# Design review: a minibinder against the Cwc22 MI domain

The target was the MI domain of the pre-mRNA-splicing factor Cwc22 from Aspergillus fumigatus.

Target sequence: NLRRTIYLTIMSSIDFEECCHKLMKISLPPGLEPELPSMIIECCSQERTYSKFYGLIGERFAKINRLWSDLFEAAFAKYYDTIHRYETNRLRNIARFFGHMLSTDAIGWHVMSVIHL

The site was mostly helical, with some loop residues, and mixed nonpolar, polar and charged side chains. The candidates were variants of an 85-residue helical minibinder.

Starting sequence: DEEEDEELDEEFEEITAGHNDKKMRKFRRYYKKMRKYLKKARKKKGSKYDPEVDRLKIYALIFKLAAAVEAEALEKAEAEAEEEN

Backbone model:
Amino acid sequence: NLRRTIYLTIMSSIDFEECCHKLMKISLPPGLEPELPSMIIECCSQERTYSKFYGLIGERFAKINRLWSDLFEAAFAKYYDTIHRYETNRLRNIARFFGHMLSTDAIGWHVMSVIHL
Amino acid sequence: DEEEDEELDEEFEEITAGHNDKKMRKFRRYYKKMRKYLKKARKKKGSKYDPEVDRLKIYALIFKLAAAVEAEALEKAEAEAEEEN
């Protein structure tokens, strides 16, 4: 199971550099690339408190390939649309993750266009 | 609730004080925009629950946290520069 493989890789890594190295070696079937950003964010949201570990992983992937930055941007939109499904602690962790991504220019500011006002 | 919103505003102002680089100006602009929309959403709905209010609160929080990360990075860079001198 791809999601379980990604999960175990993230949880078994000593630091974000090792985690990124291991994740880059996972063979992702075509069409399943979104599973990687999804699992990074999911793992981040499950922590008791936010860990910079996750922001650094997301930043590294988003900055090495436009595929990943595009997928993290899509994830931003998805969480905006589904924000009511998550409890406060998880939302706080997700907010810190995306705050890191925006602050480091890992994802583009155009993601704000999903806020229709 | 409006007390929570005012606390968020105070924290954002404290975090961004003294920083006016390009990214910080962007964070301020988007934060103010989200707060403006949040105020409109609360006024429109009154006391009724509205998922859009929660969305706007979370995005305002995202910008506060992004500004905090930027402020920390700027302060770290300044400290490192002083040590080299």

Each candidate was compared with the working design, meaning the best up to that point. All structures and binding effects described here were predicted by computation, and none was measured.

## 1. Tyr37 to Trp, Phe63 to Trp

Two binder aromatics were enlarged, Tyr37 in helix 2 and Phe63 in helix 3. Their original contacts were unknown, because the starting design could not be placed reliably on the target. The variant's predicted grip loosened. Its placement was also uncertain, leaving no structural explanation.

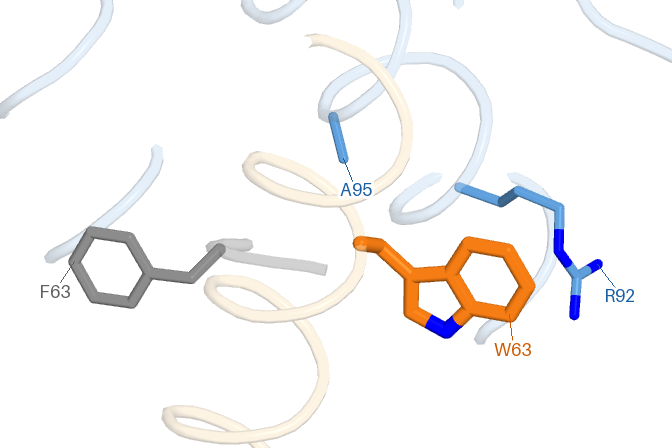
Phe63 to Trp near target Arg92 and Ala95, with the old binder laid onto the new pose (old side chain gray, new one orange, target residues blue). Throughout, dashed lines are the polar contacts of just the one model drawn; the description keeps to bonds found in a majority of the models.

## 2. Ala17 to Gly, Tyr30 to Lys, Tyr37 to Lys

A loop alanine became glycine, and two helix 2 tyrosines became positively charged lysines. This variant was predicted to bind less avidly than the working design. Without a dependable pose, the loss could not be traced to any contact.

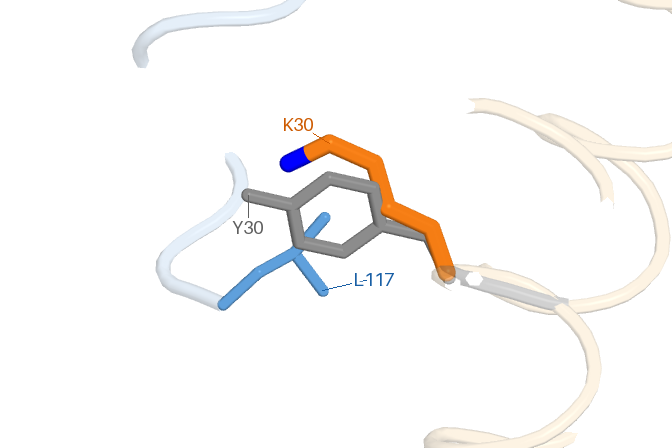
Tyr30 to Lys near target Leu117, with the old binder laid onto the new pose.

## 3. Arg55 to Glu, Leu65 to Asp, Glu70 to Asn

These helix 3 changes reversed one charge, added another and removed a third. With them in place, computed binding stayed about level. Neither design had a settled pose, so the tie said little about what these positions tolerated.

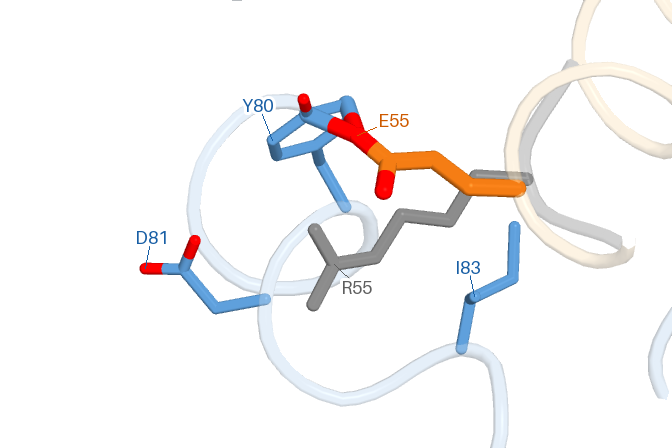
Arg55 to Glu near target Tyr80, Asp81 and Ile83.

## 4. Lys23 to Asn, Tyr37 to Ser, Ile58 to His

Helix 2 lost a charge and an aromatic ring, while Ile58 in helix 3 became a more polar histidine. Together the changes made modelled binding worse. The binder's position remained unresolved, as did the cause.

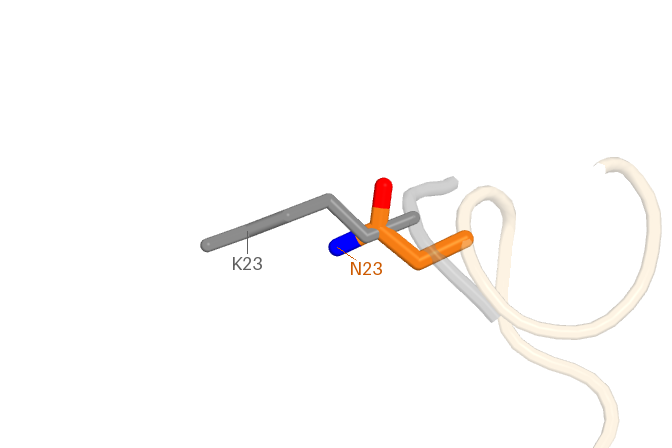
Lys23 to Asn, with the old binder laid onto the new pose and no target residue close enough to draw.

## 5. Glu52 to Met, Arg55 to Tyr

Two charged residues early in helix 3 gave way to more hydrophobic ones. It seemed from the prediction that this variant bound about as strongly as the working design. No trustworthy interface emerged.

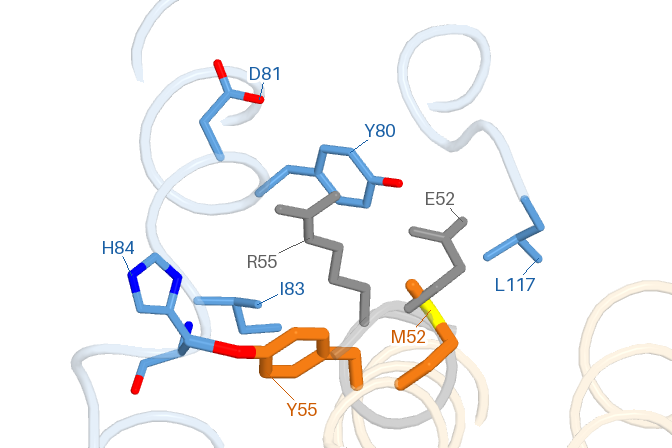
Arg55 to Tyr and Glu52 to Met near target Tyr80, Asp81, Ile83, His84 and Leu117.

## 6. Phe27 to Ile

An aromatic ring in helix 2 was exchanged for a smaller, branched side chain. The binder was expected to hold the target much as before. Its contacts were still uncertain, and the starting sequence remained the working design.

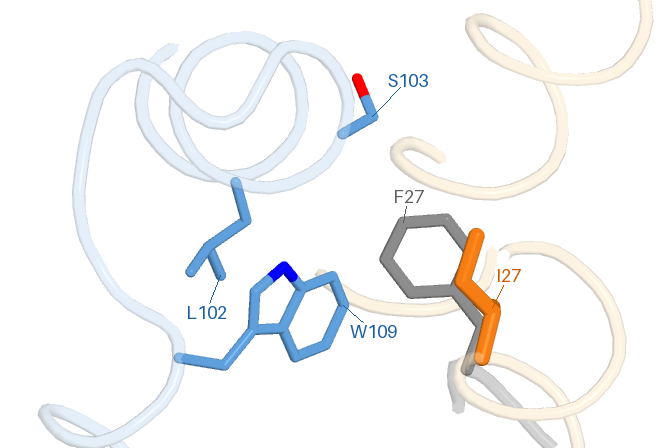
Phe27 to Ile near target Leu102, Ser103 and Trp109.

## 7. Tyr37 to Lys, Leu65 to Tyr

Helix 2 lost a tyrosine and helix 3 gained one, at positions with no established contacts. The predicted grip tightened greatly, and both changes were carried forward.

The binder now had a defined pose. Its Tyr65 lay against target Ala95 and Arg96, while Lys37 only grazed target His116. A broad ring can cover an alanine methyl and the flank of an arginine, which may have helped seat helix 3. Lys37 had also appeared in the unfavorable candidate 2, making Tyr65 the likelier contributor, although neither change was tested alone.

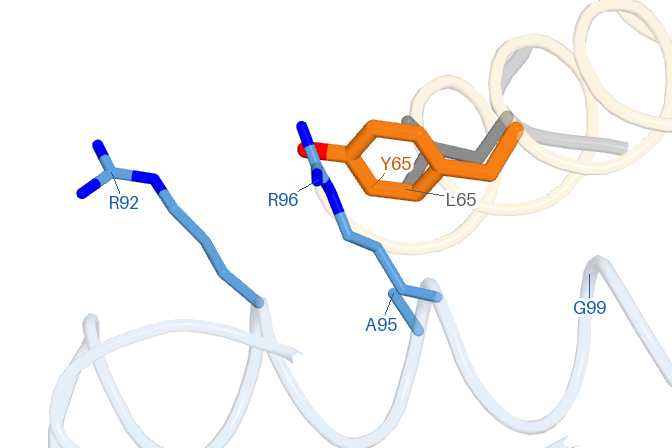
Leu65 to Tyr near target Arg92, Ala95, Arg96 and Gly99.

## 8. Glu4 to Asp, Tyr30 to Val, Glu70 to Ser

Glu4 in helix 1 had brushed target Arg92, Tyr30 had rested on target Trp109 and Leu117, and the Glu70 backbone had hydrogen-bonded to target Ser103. The variant was predicted to bind less avidly than the working design.

Asp4 had no lasting contact, and Val30 met target Met112 and Leu117. Ser70 kept the backbone bond and added a side-chain bond to the same serine. Packing also grew elsewhere, so the contacts did not readily explain the decline.

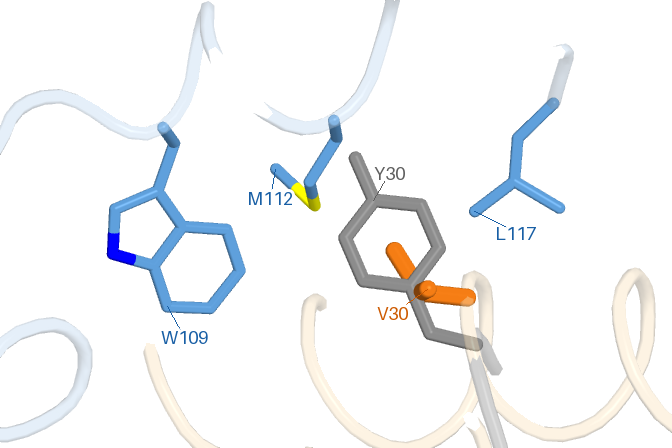
Tyr30 to Val near target Trp109, Met112 and Leu117.

## 9. Lys23 to Leu, Leu61 to Ile, Tyr65 to Gln

Lys23 had formed a salt bridge with target Asp105 and a hydrogen bond to the backbone of target Ser103. In helix 3, Leu61 had skimmed target Arg92 and Ala95, and Tyr65 had covered target Ala95 and Arg96. With these changes in place, computed binding fell sharply.

The binder could no longer be placed reliably. Leucine cannot make lysine's polar bonds, and glutamine lacks tyrosine's broad ring. Either loss might have unseated the binder, but the effects of the three changes could not be separated.

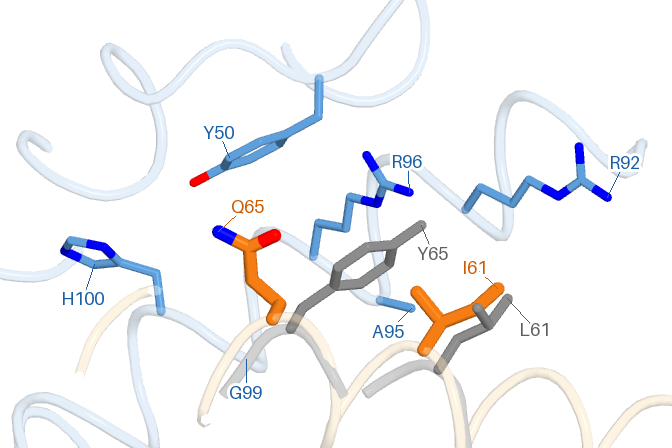
Tyr65 to Gln and Leu61 to Ile near target Arg92, Ala95, Arg96, Gly99 and His100.

## 10. Phe27 to Leu, Arg55 to Leu

Phe27 had touched target Ser103 and Trp109, and Arg55 had lain along target Tyr80 and Ile83. The two leucines made modelled binding far worse.

Leu27 retained only the tryptophan contact, while Leu55 kept both of arginine's partners. Binder Leu56 and Tyr59 gained packing, but binder Lys26, Met34 and Tyr65 lost contact with target Trp109, Leu117 and Ala95, respectively. This suggested a less favorable seating of both helices, with neither change singled out.

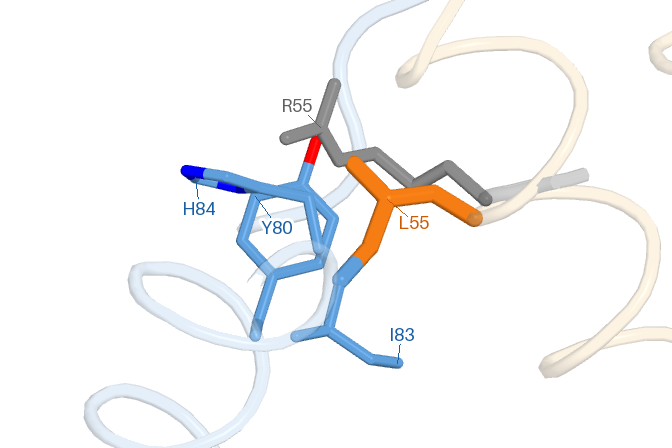
Arg55 to Leu near target Tyr80, Ile83 and His84.

## 11. Phe27 to Val, Phe63 to Leu, Ala66 to Ile

Phe27 had contacted target Ser103 and Trp109, and Phe63 target Met112. Ala66 in helix 3 had sat against target Gly99, its backbone bonded to target Ser103. In the prediction, this variant appeared to bind less strongly than the working design.

Val27 scarcely reached target Trp109, Leu63 stayed on target Met112, and Ile66 spread over target Gly99, Leu102, Ser103 and Trp109. Alanine facing glycine lets helices approach closely, so isoleucine may have wedged them apart. The two smaller side chains could equally have been responsible.

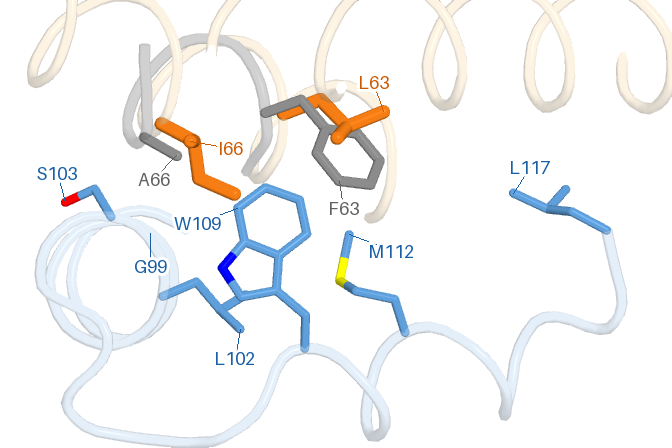
Ala66 to Ile and Phe63 to Leu near target Gly99, Leu102, Ser103, Trp109 and Met112.

## 12. Ile58 to Tyr

Ile58 in helix 3 had nestled against target Ile83 and Leu91. With tyrosine there, the binder was expected to bind more avidly, and this became the working design.

Tyr58 kept both partners and reached target Ile94 and Ala95. Binder Pro51 and Asp54 also met target His84, and binder Glu52 hydrogen-bonded to target Tyr80. The gain belonged to this single change, plausibly because, in this design, the ring covered more of the hydrophobic patch and helped settle the start of helix 3.

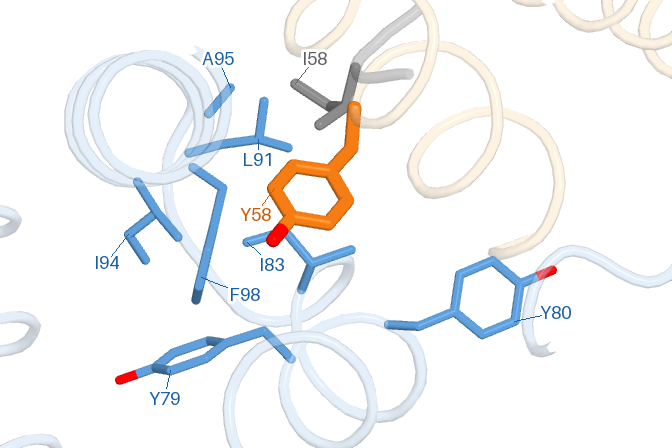
Ile58 to Tyr near target Tyr80, Ile83, Leu91, Ile94 and Ala95.

## 13. Phe27 to Ile, Tyr30 to Glu, Asp54 to Val

Phe27 had leaned on target Ser103 and Trp109, Tyr30 on target Trp109 and Met112, and Asp54 in helix 3 on target His84. With the three changes in place, predicted binding rose, and all were kept.

Ile27 held target Trp109, Glu30 had no stable partner, and Val54 stayed on target His84. Binder Arg55, Tyr59 and Phe63 gained packing. Valine is cheaper to shield from water than aspartate, which may have helped. Ile27 had been neutral in candidate 6, but in a poorly placed binder, so the credit remained open.

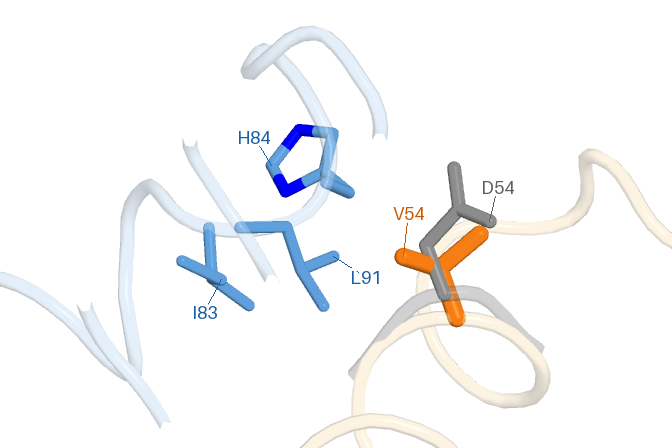
Asp54 to Val near target Ile83, His84 and Leu91.

## 14. Glu30 to Tyr, Met34 to Ala, Tyr59 to Leu

Glu30 and Met34 in helix 2 had made no persistent contact, whereas Tyr59 in helix 3 had touched target Phe76, Tyr80, Met112 and Ile115. The changes made modelled binding better and entered the working design.

The restored Tyr30 covered target Trp109, Met112 and Leu117. Ala34 grazed target Leu117, and Leu59 met target Tyr80, Ile115 and Leu117. Binder Lys33 also packed against that leucine and bonded to its backbone. Enclosing this hydrophobic residue was a plausible shared benefit.

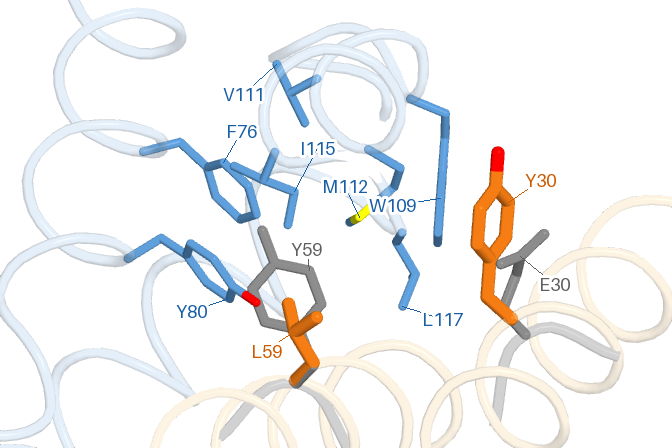
Tyr59 to Leu and Glu30 to Tyr near target Phe76, Tyr80, Trp109, Met112, Ile115 and Leu117.

## 15. Tyr58 to Val

Tyr58 had spanned target Tyr80, Ile83, Leu91, Ile94 and Ala95. The variant's computed grip neither tightened nor loosened appreciably, so tyrosine stayed.

Val58 touched only target Ile83 and Leu91, as isoleucine once had. Coverage alone therefore could not explain both this result and candidate 12. The intervening changes may have made the ring dispensable.

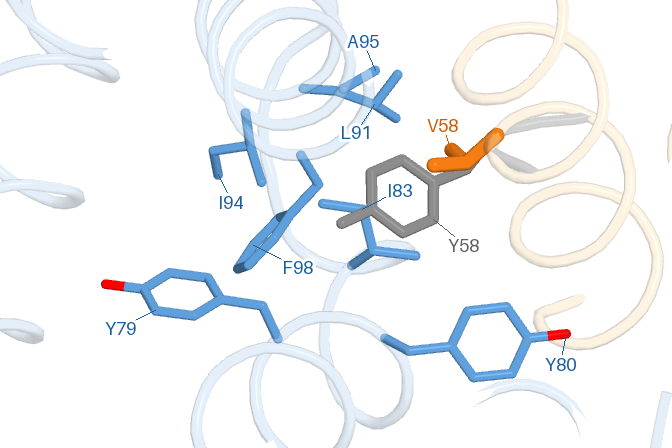
Tyr58 to Val near target Tyr80, Ile83, Leu91, Ile94 and Ala95.

## 16. Tyr30 to Ile, Val54 to Leu

Tyr30 had covered target Trp109, Met112 and Leu117, and Val54 had adjoined target Ile83 and His84. The variant was predicted to bind about as well as the working design and was not adopted.

Ile30 kept only the tryptophan contact and Leu54 only the histidine. Other contacts were lost too, but new ones from binder Ala34, Lys37 and Phe63 may have compensated.

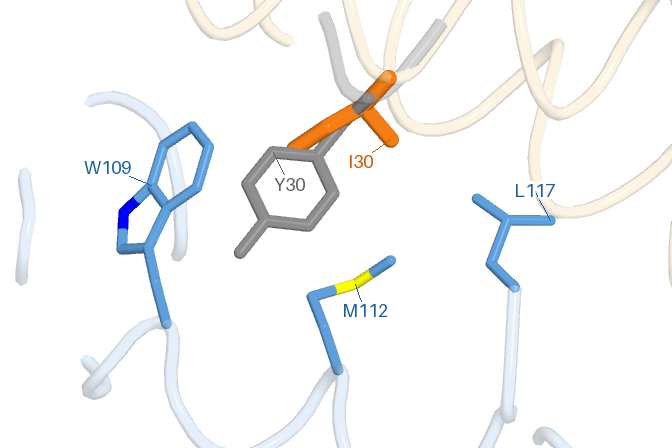
Tyr30 to Ile near target Trp109, Met112 and Leu117.

## 17. Lys33 to Trp

Lys33 in helix 2 had lain against target Leu117 and hydrogen-bonded to its backbone. With tryptophan in place, modelled binding stayed roughly level, and lysine was retained. Trp33 packed against target Met112 and Leu117, so added nonpolar contact perhaps offset the lost bond.

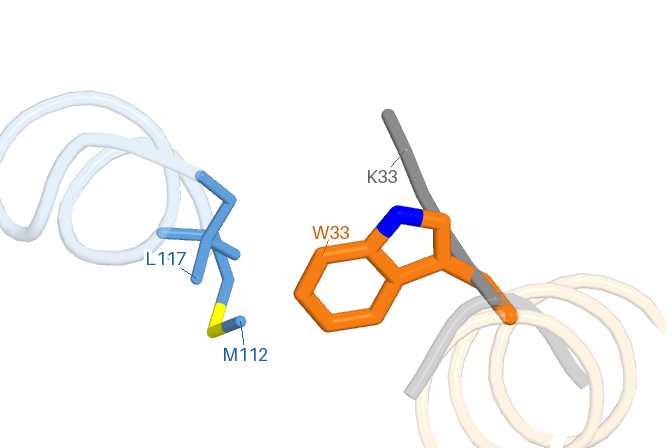
Lys33 to Trp near target Met112 and Leu117.

## 18. Tyr30 to Leu, Tyr58 to Ile, Ile62 to Ser

Tyr30 had covered the patch around target Trp109, and Tyr58 the one around target Ile83. Ile62, midway along helix 3, had fitted against target Phe76, Ala95 and Phe98. The changes made predicted binding far worse.

Leu30 kept only target Trp109, and Ile58 only target Ile83 and Leu91. Ser62 touched target Ala95 and bonded to its backbone, but lost both phenylalanines. Similar trimming at binder positions 58 and 30 had been tolerated in candidates 15 and 16. A small polar serine in an aromatic patch was thus the leading suspect, though it was never isolated.

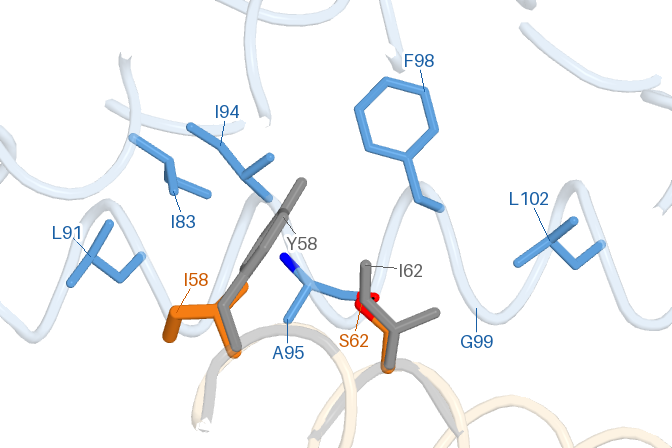
Tyr58 to Ile and Ile62 to Ser near target Ile83, Leu91, Ile94, Ala95 and Phe98.

## The best design and what the target wants

Candidate 14 was the best overall, with a confidently modelled interface and far better predicted binding than the start. It differed from the start in carrying Ile27, Ala34, Lys37, Val54, Tyr58, Leu59 and Tyr65.

Final sequence: DEEEDEELDEEFEEITAGHNDKKMRKIRRYYKKARKKLKKARKKKGSKYDPEVVRLKYLALIFKYAAAVEAEALEKAEAEAEEEN

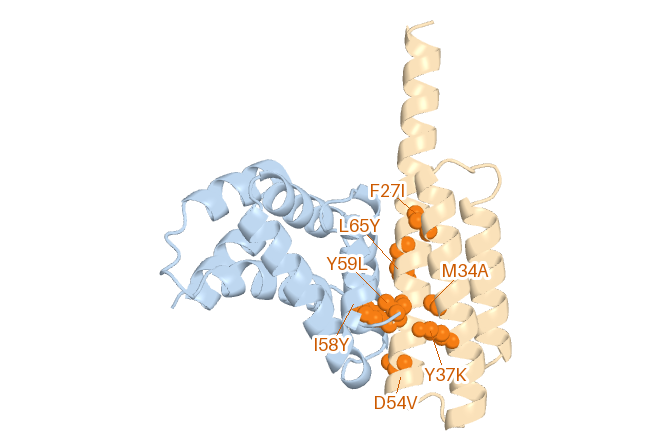
The whole final complex, with the target pale blue, the binder pale orange and side chains that differ from the start as orange spheres.

The predictions favored a largely hydrophobic face on binder helix 3: Ile62 against target Phe76 and Phe98, Tyr65 over target Ala95 and Arg96, and a small Ala66 opposite target Gly99. Binder positions 54 and 58 suited hydrophobic side chains of varied size near target Ile83 and His84. Binder Ile27, Tyr30, Leu59 and Phe63 together covered the patch formed by target Trp109, Met112, Ile115 and Leu117, with some latitude at binder position 30 and nearby 33.

The favored design also paired binder Lys23, Arg55 and Glu72 in salt bridges with target Asp105, Asp81 and Lys52, respectively. In the binder, the predictions argued against a small polar residue at 62, loss of the ring at 65, leucine at 23 or 55, and extra bulk at 66. Each warning came from a candidate with several changes and remains an inference.